# Side-chain changes in a minibinder against an NADH dehydrogenase subunit

The target is the NADH dehydrogenase (ubiquinone) 24 kDa subunit from Desulfurobacteriaceae.

Target sequence: MTYEEFREAVKELVSSGRYPSKKSCTLPALWIAEKNFPRIDHEIMRIIASELEIPLVEVEEAAEFYAMFHTKPKGKYVIRVCTNLSCMLNGAEEIVEELSRLLGISPGETTPDGLFTLEEYECMGLCDGAPALTVNEERFLNVTKEQLPAILEKFGWKGK

Starting binder sequence: RSYRERLEEFEEILEEFGKYPSSEFAFIYDISRKLLVELKKVSSKKLLVYLDELYEIMDYILNN

Predicted starting complex, target first:
């Protein structure tokens, strides 16, 4: 989807009458963008603000408030740790904590060099291999704390 | 209206909204449920603004 096509989609959203006001279209407009773009960038937010006739800051606040919207550039490698109930019973919390310690970031953050983003994810379909994580599309099953440095080094982590 | 009464009203409309399977509005249900969980943990005037906005959206959809 292009930015121009997105603008037209927002115009149609507003004219559809499915929502009570222009301002109330902020959420569904952000949802359209989430489905159709790699991330919700500032150009998308400016388009929404313009078409809905609301301040840009209001769109930015909504986009950042609701966790489902991805507004920030991700690192080269996105580490996703499964944190569903089964994975938590098998020590997924310790895996998240150790990755946070090794990388110097909290879940949802990206390392300063732009190499890794750490995320928690509730449903990955990997319950038989808990604790499980992915790095982009590569799966790691039955992960232990002691394996984490080697996993990170595979993707260019330097151990500091 | 009290903080508890607002949460109860929101919980009631969310339950009613969840009875209507719709892929178009499923994201509204999901966001609203997560907001309710957060407001049960911590009282916040800022979060109540979002609660009122979501209530209005769900009420509108249910009546149209």
């Amino acid at each position: 989807m292009t930015y121009e096509e997105f603008r037209e989609a927002v115009k149609e959203l507003v004219s559809s009458g499915r929502y009570p006001s222009k301002k109330s279209c902020t959420l569904p407009a952000l949802w359209i963008a989430e489905k159709n773009f790699p991330r919700i960038d500032h150009e998308i937010m400016r388009i929404i603000a313009s078409e809905l006739e609301i301040p840009l800051v209001e769109v930015e606040e909504a986009a950042e408030f609701y966790a489902m919207f991805h507004t920030k550039p991700k690192g080269k490698y996105v580490i996703r740790v499964c944190t569903n109930l089964s994975c938590m019973l098998n020590g997924a919390e310790e895996i998240v904590e150790e990755l946070s310690r090794l990388l110097g970031i909290s879940p949802g953050e990206t390392t300063p060099d732009g190499l890794f983003t750490l995320e928690e994810y509730e449903c990955m379909g990997l319950c038989d291999g808990a604790p499980a994580l992915t790095v982009n599309e590569e799966r790691f099953l039955n992960v232990t704390k002691e394996q984490l440095p080697a996993i990170l080094e595979k993707f260019g982590w330097k151990g500091k | 209206r009290s903080y508890r009464e607002r949460l109860e009203e929101f919980e009631e409309i969310l339950e009613e909204f969840g009875k209507y399977p719709s892929s178009e509005f499923a994201f509204i249900y999901d966001i609203s449920r997560k907001l309710l969980v957060e407001l049960k943990k911590v009282s916040s005037k800022k979060l109540l603004v979002y609660l009122d906005e979501l209530y209005e959206i769900m009420d509108y959809i249910l009546n149209n």

All structures here are computed models, and the binding outcomes drawn from them are predictions, not measurements.

## Round 1

Would changing the binder's phenylalanine 25 to arginine, isoleucine 31 to methionine and leucine 54 to histidine hurt its grip? Yes, predicted binding is far weaker than for the parent, the best design so far, which stays in place.

In the parent, Phe25 rests against target Tyr19, Ile31 meets target Tyr66 and Met68, and Leu54 grazes target Leu27 and Tyr66. The variant has no reliable modelled placement. Polar groups may suit these greasy contacts poorly, but no single change can be blamed.

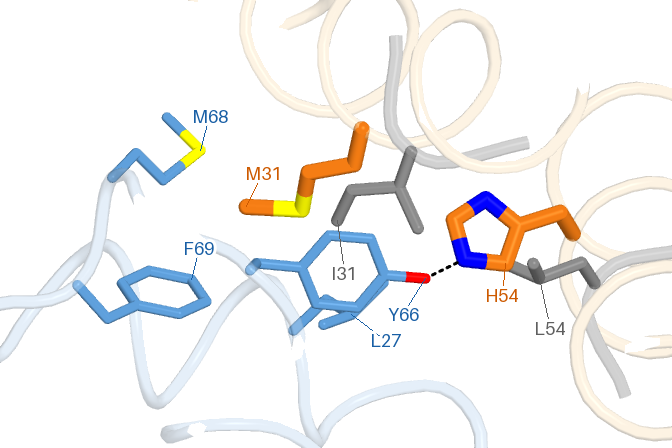
Isoleucine 31 to methionine and leucine 54 to histidine, with old side chains gray, new ones orange, and target Leu27, Tyr66, Met68 and Phe69 blue. In every panel, a dashed line is a polar contact in that particular model; the discussion ignores those that don't recur across predictions.

## Round 2

Should phenylalanine 25 to lysine, phenylalanine 27 to leucine and leucine 35 to phenylalanine go into affinity maturation? No; they seem to undermine predicted binding severely.

The parent's Phe27 lies against target Leu27, Pro28 and Trp31, while its Leu35 only brushes target Phe65. The variant cannot be placed with confidence, perhaps because a new ring at 35 cannot replace those lost at 25 and 27.

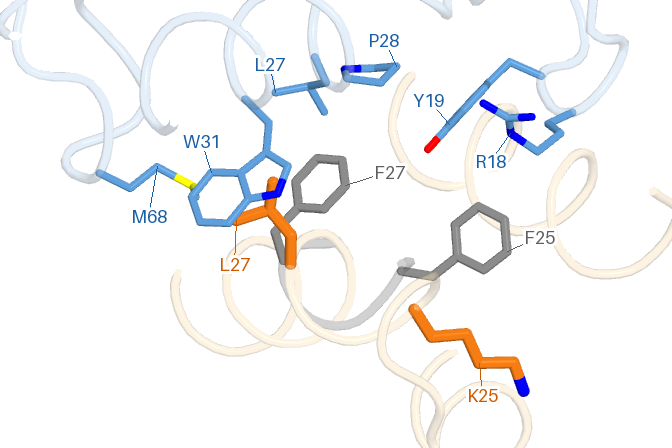
Phenylalanine 27 to leucine and phenylalanine 25 to lysine, overlaid on the parent's pose near target Tyr19, Pro28 and Trp31.

## Round 3

Does changing phenylalanine 27 to lysine, leucine 35 to asparagine and isoleucine 61 to glycine make the binder stickier? No, it is predicted to be far less sticky.

No dependable complex emerges. Binder Lys27 would bring charge to a nonpolar patch. Glycine removes a side chain that skims target Arg18 and Tyr19, and may also loosen the binder's third helix.

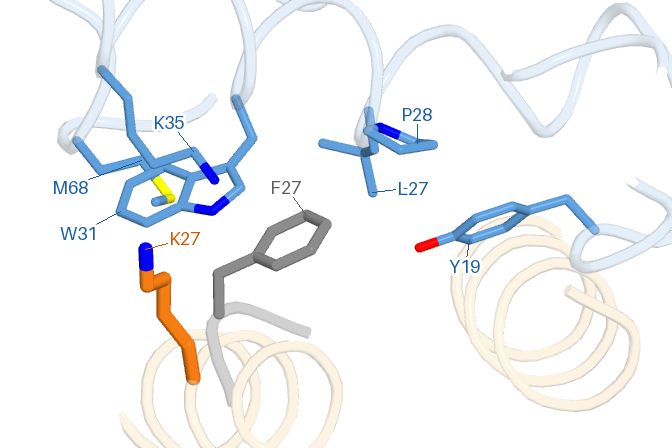
Phenylalanine 27 to lysine, overlaid on the parent's pose near target Leu27, Pro28 and Trp31.

## Round 4

Would serine 22 to glutamate hurt the binder's grip? No, predicted binding holds steady, and the parent stays.

Ser22 sits in a binder loop without lasting target contact. Glutamate forms a salt bridge with target Arg18, which may add little because binder Glu24 already pairs with that arginine.

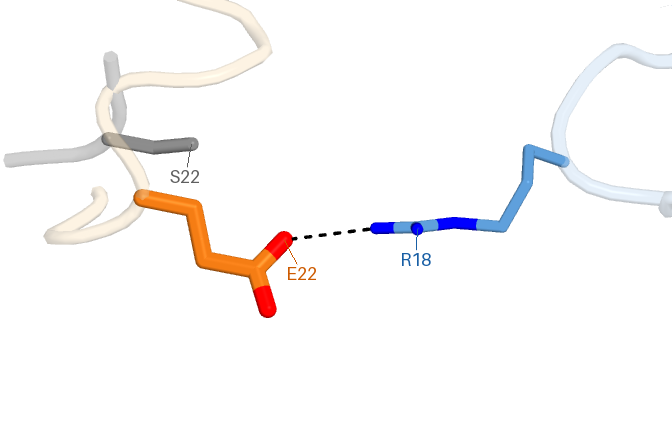
Serine 22 to glutamate, beside target Arg18.

## Round 5

Should lysine 46 to arginine be carried forward? It is optional; predicted binding seems unaffected, so lysine remains.

Lys46, on the binder's third helix, has no stable partner on the target. Arginine keeps the charge and only just reaches target Glu61, apparently too lightly to matter.

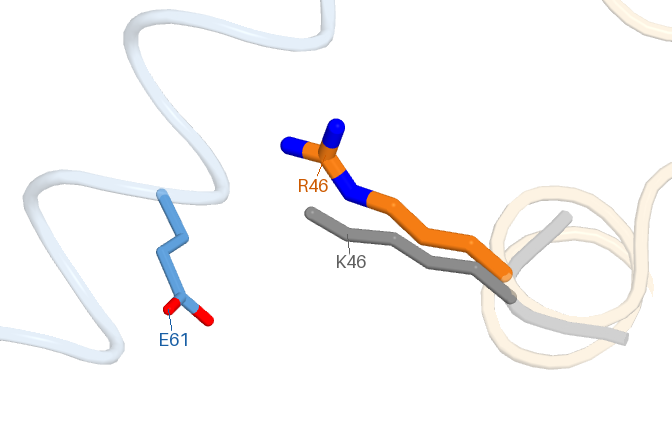
Lysine 46 to arginine, beside target Glu61.

## Round 6

Does phenylalanine 25 to tryptophan make the binder stickier? No, it is less sticky in the prediction.

Tryptophan still rests on target Tyr19 and adds a hydrogen bond to it. Binder Leu54 also settles against target Leu27, but binder Ile28 loses its contact with Tyr19. The larger ring may shift the fit at a cost the hydrogen bond cannot repay.

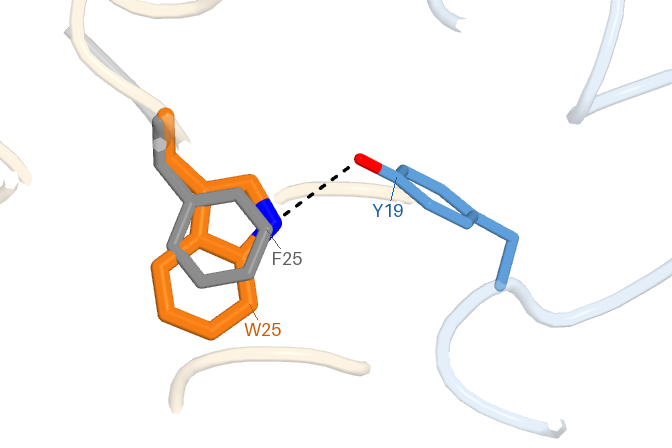
Phenylalanine 25 to tryptophan at target Tyr19, with the parent overlaid on the new pose.

## Round 7

Would valine 49 to lysine hurt the binder's grip? No, it is predicted to improve it, and this variant becomes the parent.

Val49, on the third helix, makes no steady target contact. Lysine lightly touches target Glu61, and binder Ile31 gains contact with target Leu27. A positive charge near an acidic side chain plausibly helps, as may the added nonpolar packing.

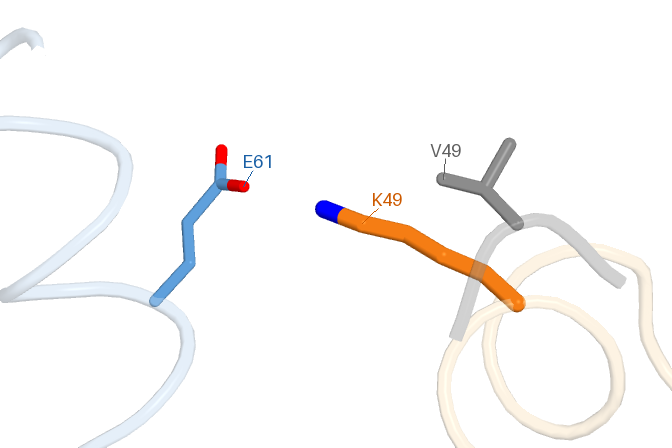
Valine 49 to lysine, beside target Glu61.

## Round 8

Should phenylalanine 25 to isoleucine, isoleucine 28 to methionine and tyrosine 50 to phenylalanine be kept? No; they seem to undermine modelled binding badly.

The parent's Phe25 and Ile28 both touch target Tyr19, and its Tyr50 lies against target Ala62, Phe65 and Tyr66. All the replacements are hydrophobic, yet the variant finds no convincing position. Shape, or the tyrosine hydroxyl, may matter as well as greasiness.

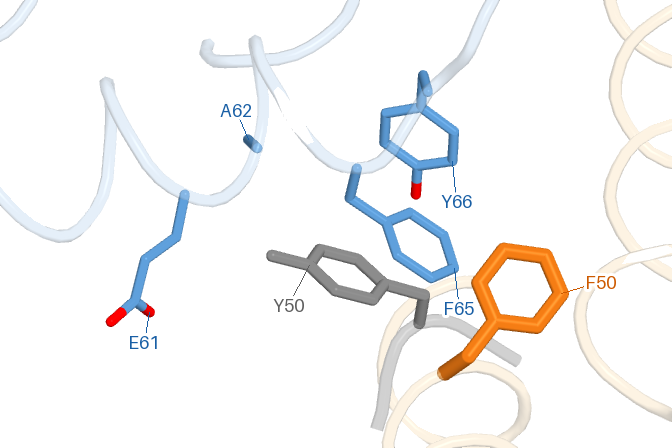
Tyrosine 50 to phenylalanine, overlaid on the parent's pose near target Ala62, Phe65 and Tyr66.

## Round 9

Does changing serine 23 to proline, lysine 46 to arginine and leucine 51 to methionine make the binder stickier? Yes, it is predicted to be stickier, and all three changes enter the parent.

Where binder Lys46 grazes target Phe65, arginine lies against the ring and forms a salt bridge with target Glu64. Binder Lys49 now pairs with target Glu61, and binder Tyr50 hydrogen-bonds to the backbone of target Ala62. Arginine alone is neutral in round 5, so it may need Lys49, or Pro23 and Met51 may help indirectly, since neither holds the target.

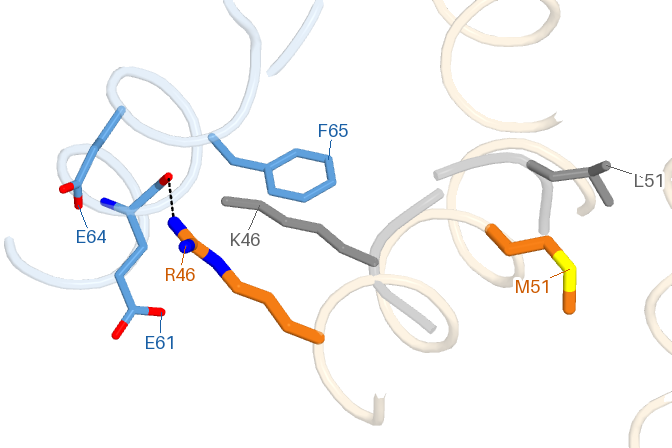
Lysine 46 to arginine and leucine 51 to methionine, with target Glu61, Glu64 and Phe65.

## Round 10

Would tyrosine 20 to asparagine, lysine 34 to arginine and glutamate 38 to arginine hurt the binder's grip? Yes, they are expected to weaken it greatly.

Binder position 20 has no steady target contact either way, and position 34 loses a faint touch on target Glu122. The previously unengaged position 38 now meets target Phe65, while binder Arg46 leaves that ring and Ile28 leaves target Tyr19. Binder Lys49 loses its salt bridge and sits near the like-charged target Lys23. The interface seems to shift, though the responsible change is unclear.

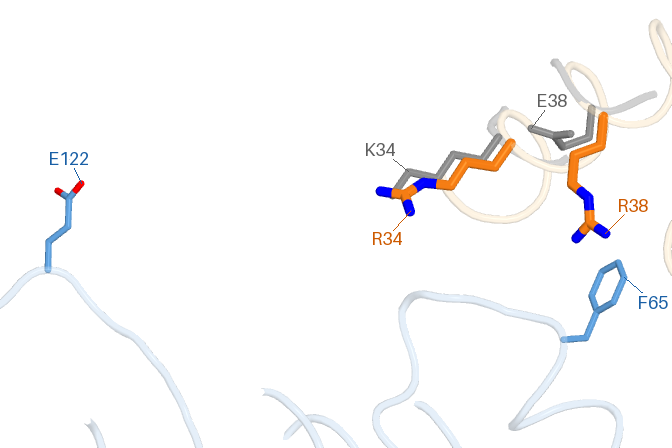
Lysine 34 to arginine and glutamate 38 to arginine, with target Phe65 and Glu122.

## Round 11

Should serine 22 to glutamate join the current parent? It is optional; computed binding seems unaffected, and serine stays.

The loop again gains a salt bridge to target Arg18. Binder Phe25 picks up packing against that arginine while binder Glu24 loses it, which may be an even trade.

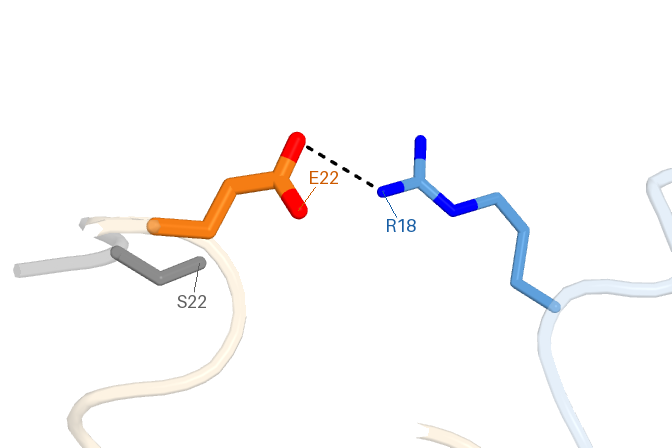
Serine 22 to glutamate, with target Arg18.

## Round 12

Does changing glutamate 24 to serine, phenylalanine 27 to histidine and leucine 54 to methionine make the binder stickier? No, it is modelled as much less sticky.

The variant's placement is uncertain. Serine cannot reproduce the salt bridge to target Arg18, and histidine offers target Leu27, Pro28 and Trp31 a smaller, more polar ring. Either could hurt, and the effect at the lightly engaged binder position 54 cannot be separated.

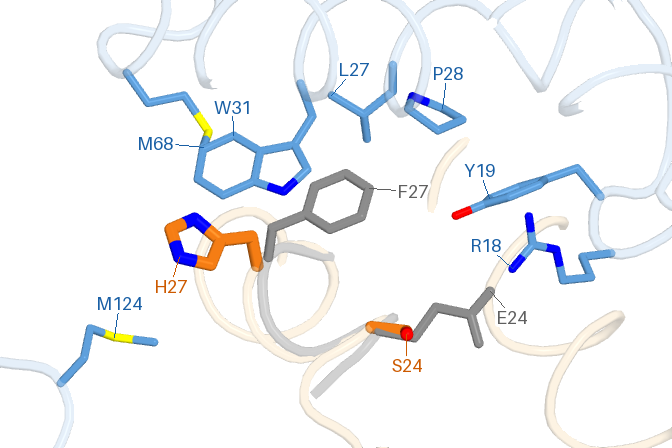
Phenylalanine 27 to histidine and glutamate 24 to serine, overlaid on the parent's pose near target Arg18, Leu27, Pro28 and Trp31.

## Round 13

Would lysine 40 to arginine hurt the binder's grip? No, binding is expected to hold steady, and the parent is retained.

Neither side chain at this second-helix position engages the target, and the charge is conserved, which probably explains the indifference.

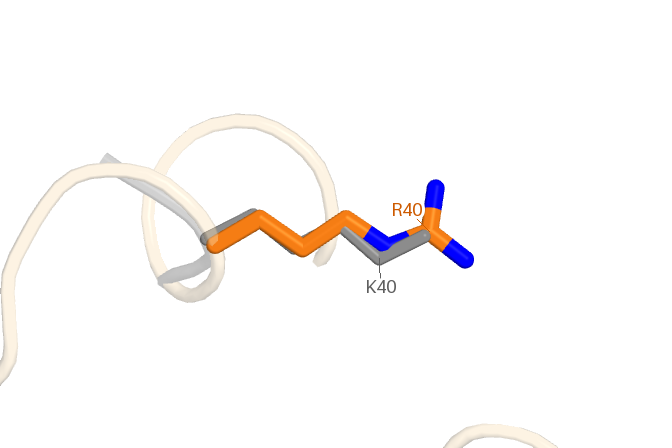
Lysine 40 to arginine, with no target residue near enough to show.

## Round 14

Should phenylalanine 27 to leucine, isoleucine 28 to leucine and tyrosine 50 to phenylalanine go into affinity maturation? No; predicted binding falls sharply.

No trustworthy bound arrangement appears. These conservative-looking changes remove the ring against target Trp31, alter the branching beside target Tyr19, and delete the hydroxyl that can bond to the backbone of target Ala62. The losses may compound.

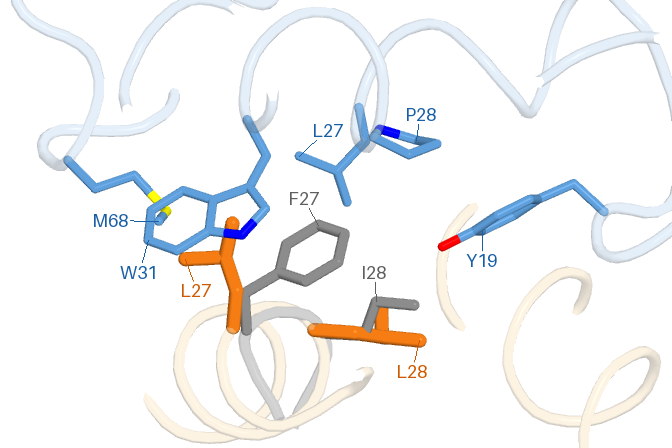
Phenylalanine 27 to leucine and isoleucine 28 to leucine, overlaid on the parent's pose near target Tyr19, Pro28 and Trp31.

## Round 15

Does changing serine 22 to glutamate, glutamate 38 to arginine and arginine 46 to valine make the binder stickier? Yes, the prediction is a stickier binder, which becomes the parent.

Binder Glu22 gains a salt bridge to target Arg18, and Arg38 gains contact with target Phe65. Binder Val46 still touches that ring but gives up the bridge to target Glu64. Glu22 is neutral alone, and Arg38 appears in the poor variant of round 10, so context seems important. Perhaps the small, uncharged valine makes room for Arg38.

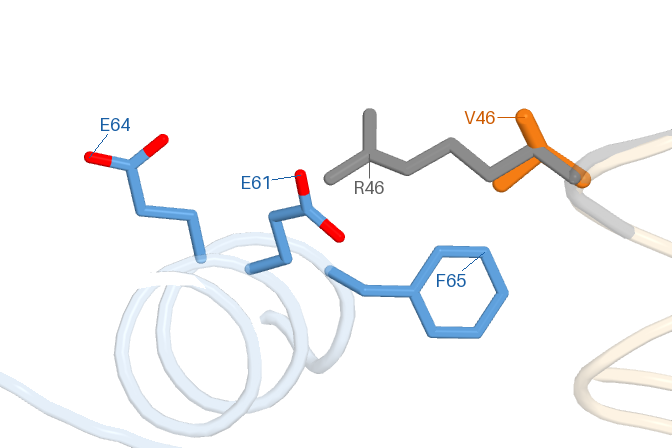
Arginine 46 to valine, with target Glu61, Glu64 and Phe65.

## Round 16

Would tyrosine 3 to arginine, lysine 40 to arginine and valine 46 to arginine hurt the binder's grip? Yes, modelled binding is far weaker.

Of these positions, only the parent's Val46 contacts the target, at Phe65, and the variant cannot be positioned reliably. Arg40 and Arg46 are each tolerated earlier, so contacts alone do not explain this. Binder Arg46 may now crowd Arg38, or losing Tyr3 from the first helix may unsettle the fold.

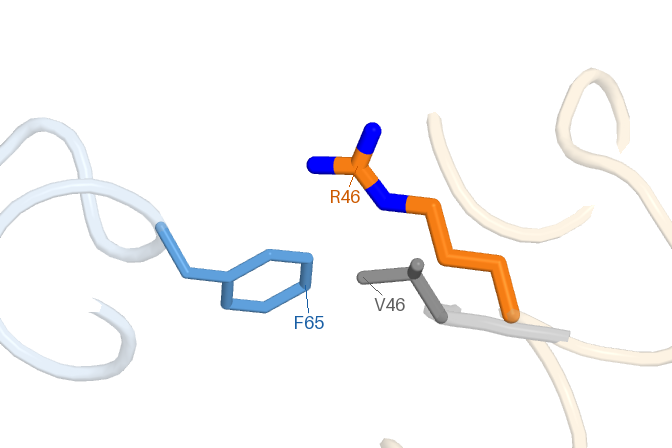
Valine 46 to arginine, overlaid on the parent's pose beside target Phe65.

## Round 17

Should glutamate 24 to tyrosine, tyrosine 50 to arginine and tyrosine 60 to asparagine be carried forward? No; they seem to cost a great deal of predicted affinity.

Binder Tyr24 trades the bridge to target Arg18 for contact with target Tyr19, Pro28 and Trp31. Arg50 loses target Tyr66 and the backbone hydrogen bond. The parent's Tyr60 bonds to the backbone of target Gly17 and covers target Arg18, Tyr19 and Pro20, whereas asparagine keeps only Pro20. Binder Phe25 and Ile28 also leave Tyr19. The new contacts apparently cannot offset these losses.

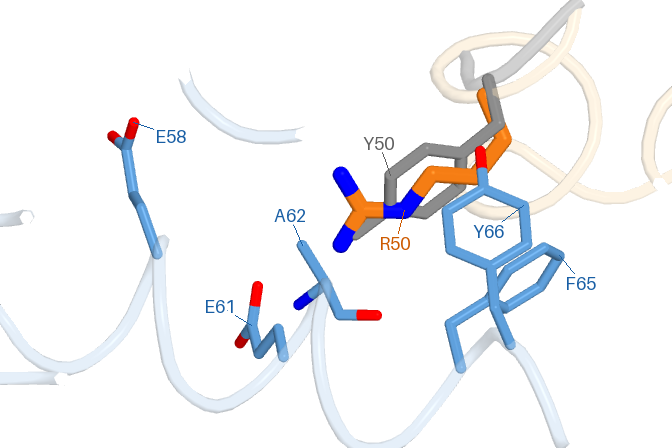
Tyrosine 50 to arginine, with target Glu61, Ala62, Phe65 and Tyr66.

## Round 18

Does changing isoleucine 31 to leucine, leucine 47 to glutamine and tyrosine 60 to tryptophan make the binder stickier? No, it is predicted to be about equally sticky, so the parent stands.

Binder Leu31 keeps target Leu27, Tyr66 and Met68, and Gln47 keeps target Phe65. Trp60 holds target Tyr19 and Pro20 but loses Arg18 and the Gly17 bond, while binder Ile28 slips off Tyr19. Gains may compensate, including a hydrogen bond from binder Arg38 to the backbone of target Phe65.

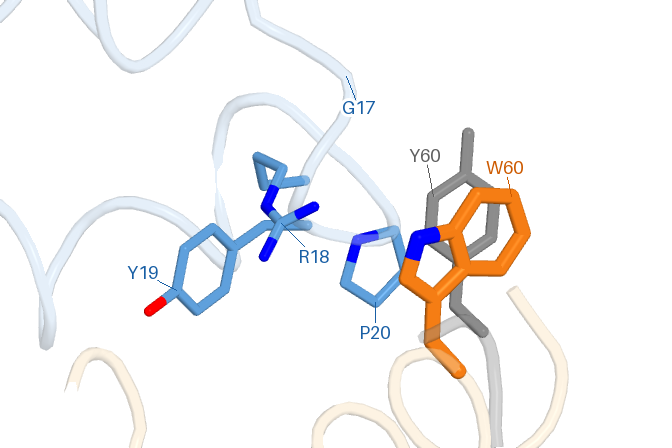
Tyrosine 60 to tryptophan, with target Gly17, Arg18, Tyr19 and Pro20.

## The final design and what the target wants

The best design comes from round 15 and is predicted to bind far better than the start, with a confidently modelled interface. It carries Glu22, Pro23, Arg38, Val46, Lys49 and Met51.

Final binder sequence: RSYRERLEEFEEILEEFGKYPEPEFAFIYDISRKLLVRLKKVSSKVLLKYMDELYEIMDYILNN

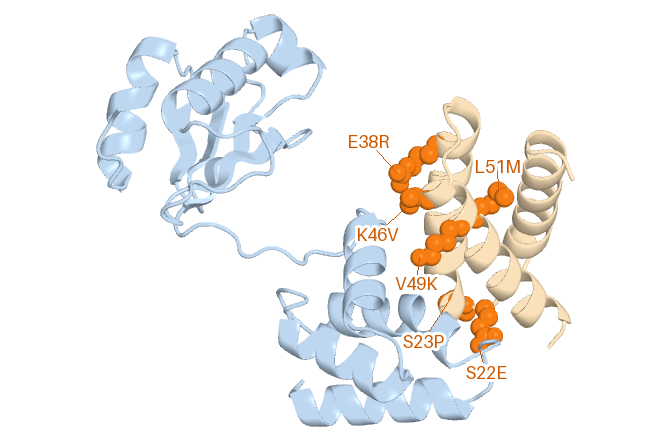
The final complex, with the target pale blue, the binder pale orange and side chains that differ from the start as orange spheres.

The predictions favor a closely fitted hydrophobic face on the binder's second helix: Phe25 and Ile28 for target Tyr19, Phe27 for target Leu27, Pro28 and Trp31, and isoleucine or leucine at 31 for target Tyr66 and Met68. On the third helix, they favor Tyr50, which combines packing with a backbone hydrogen bond, and a large aromatic at 60 over target Tyr19 and Pro20.

Around this core, they favor acidic binder residues near target Arg18, lysine at 49 near target Glu61, and Arg38 together with Val46 at target Phe65. They disfavor tryptophan at 25 and every tested combination that replaces binder Phe27 or Tyr50, although neither is changed alone. An added salt bridge or hydrogen bond does not by itself promise stronger predicted binding, especially when it disturbs existing packing.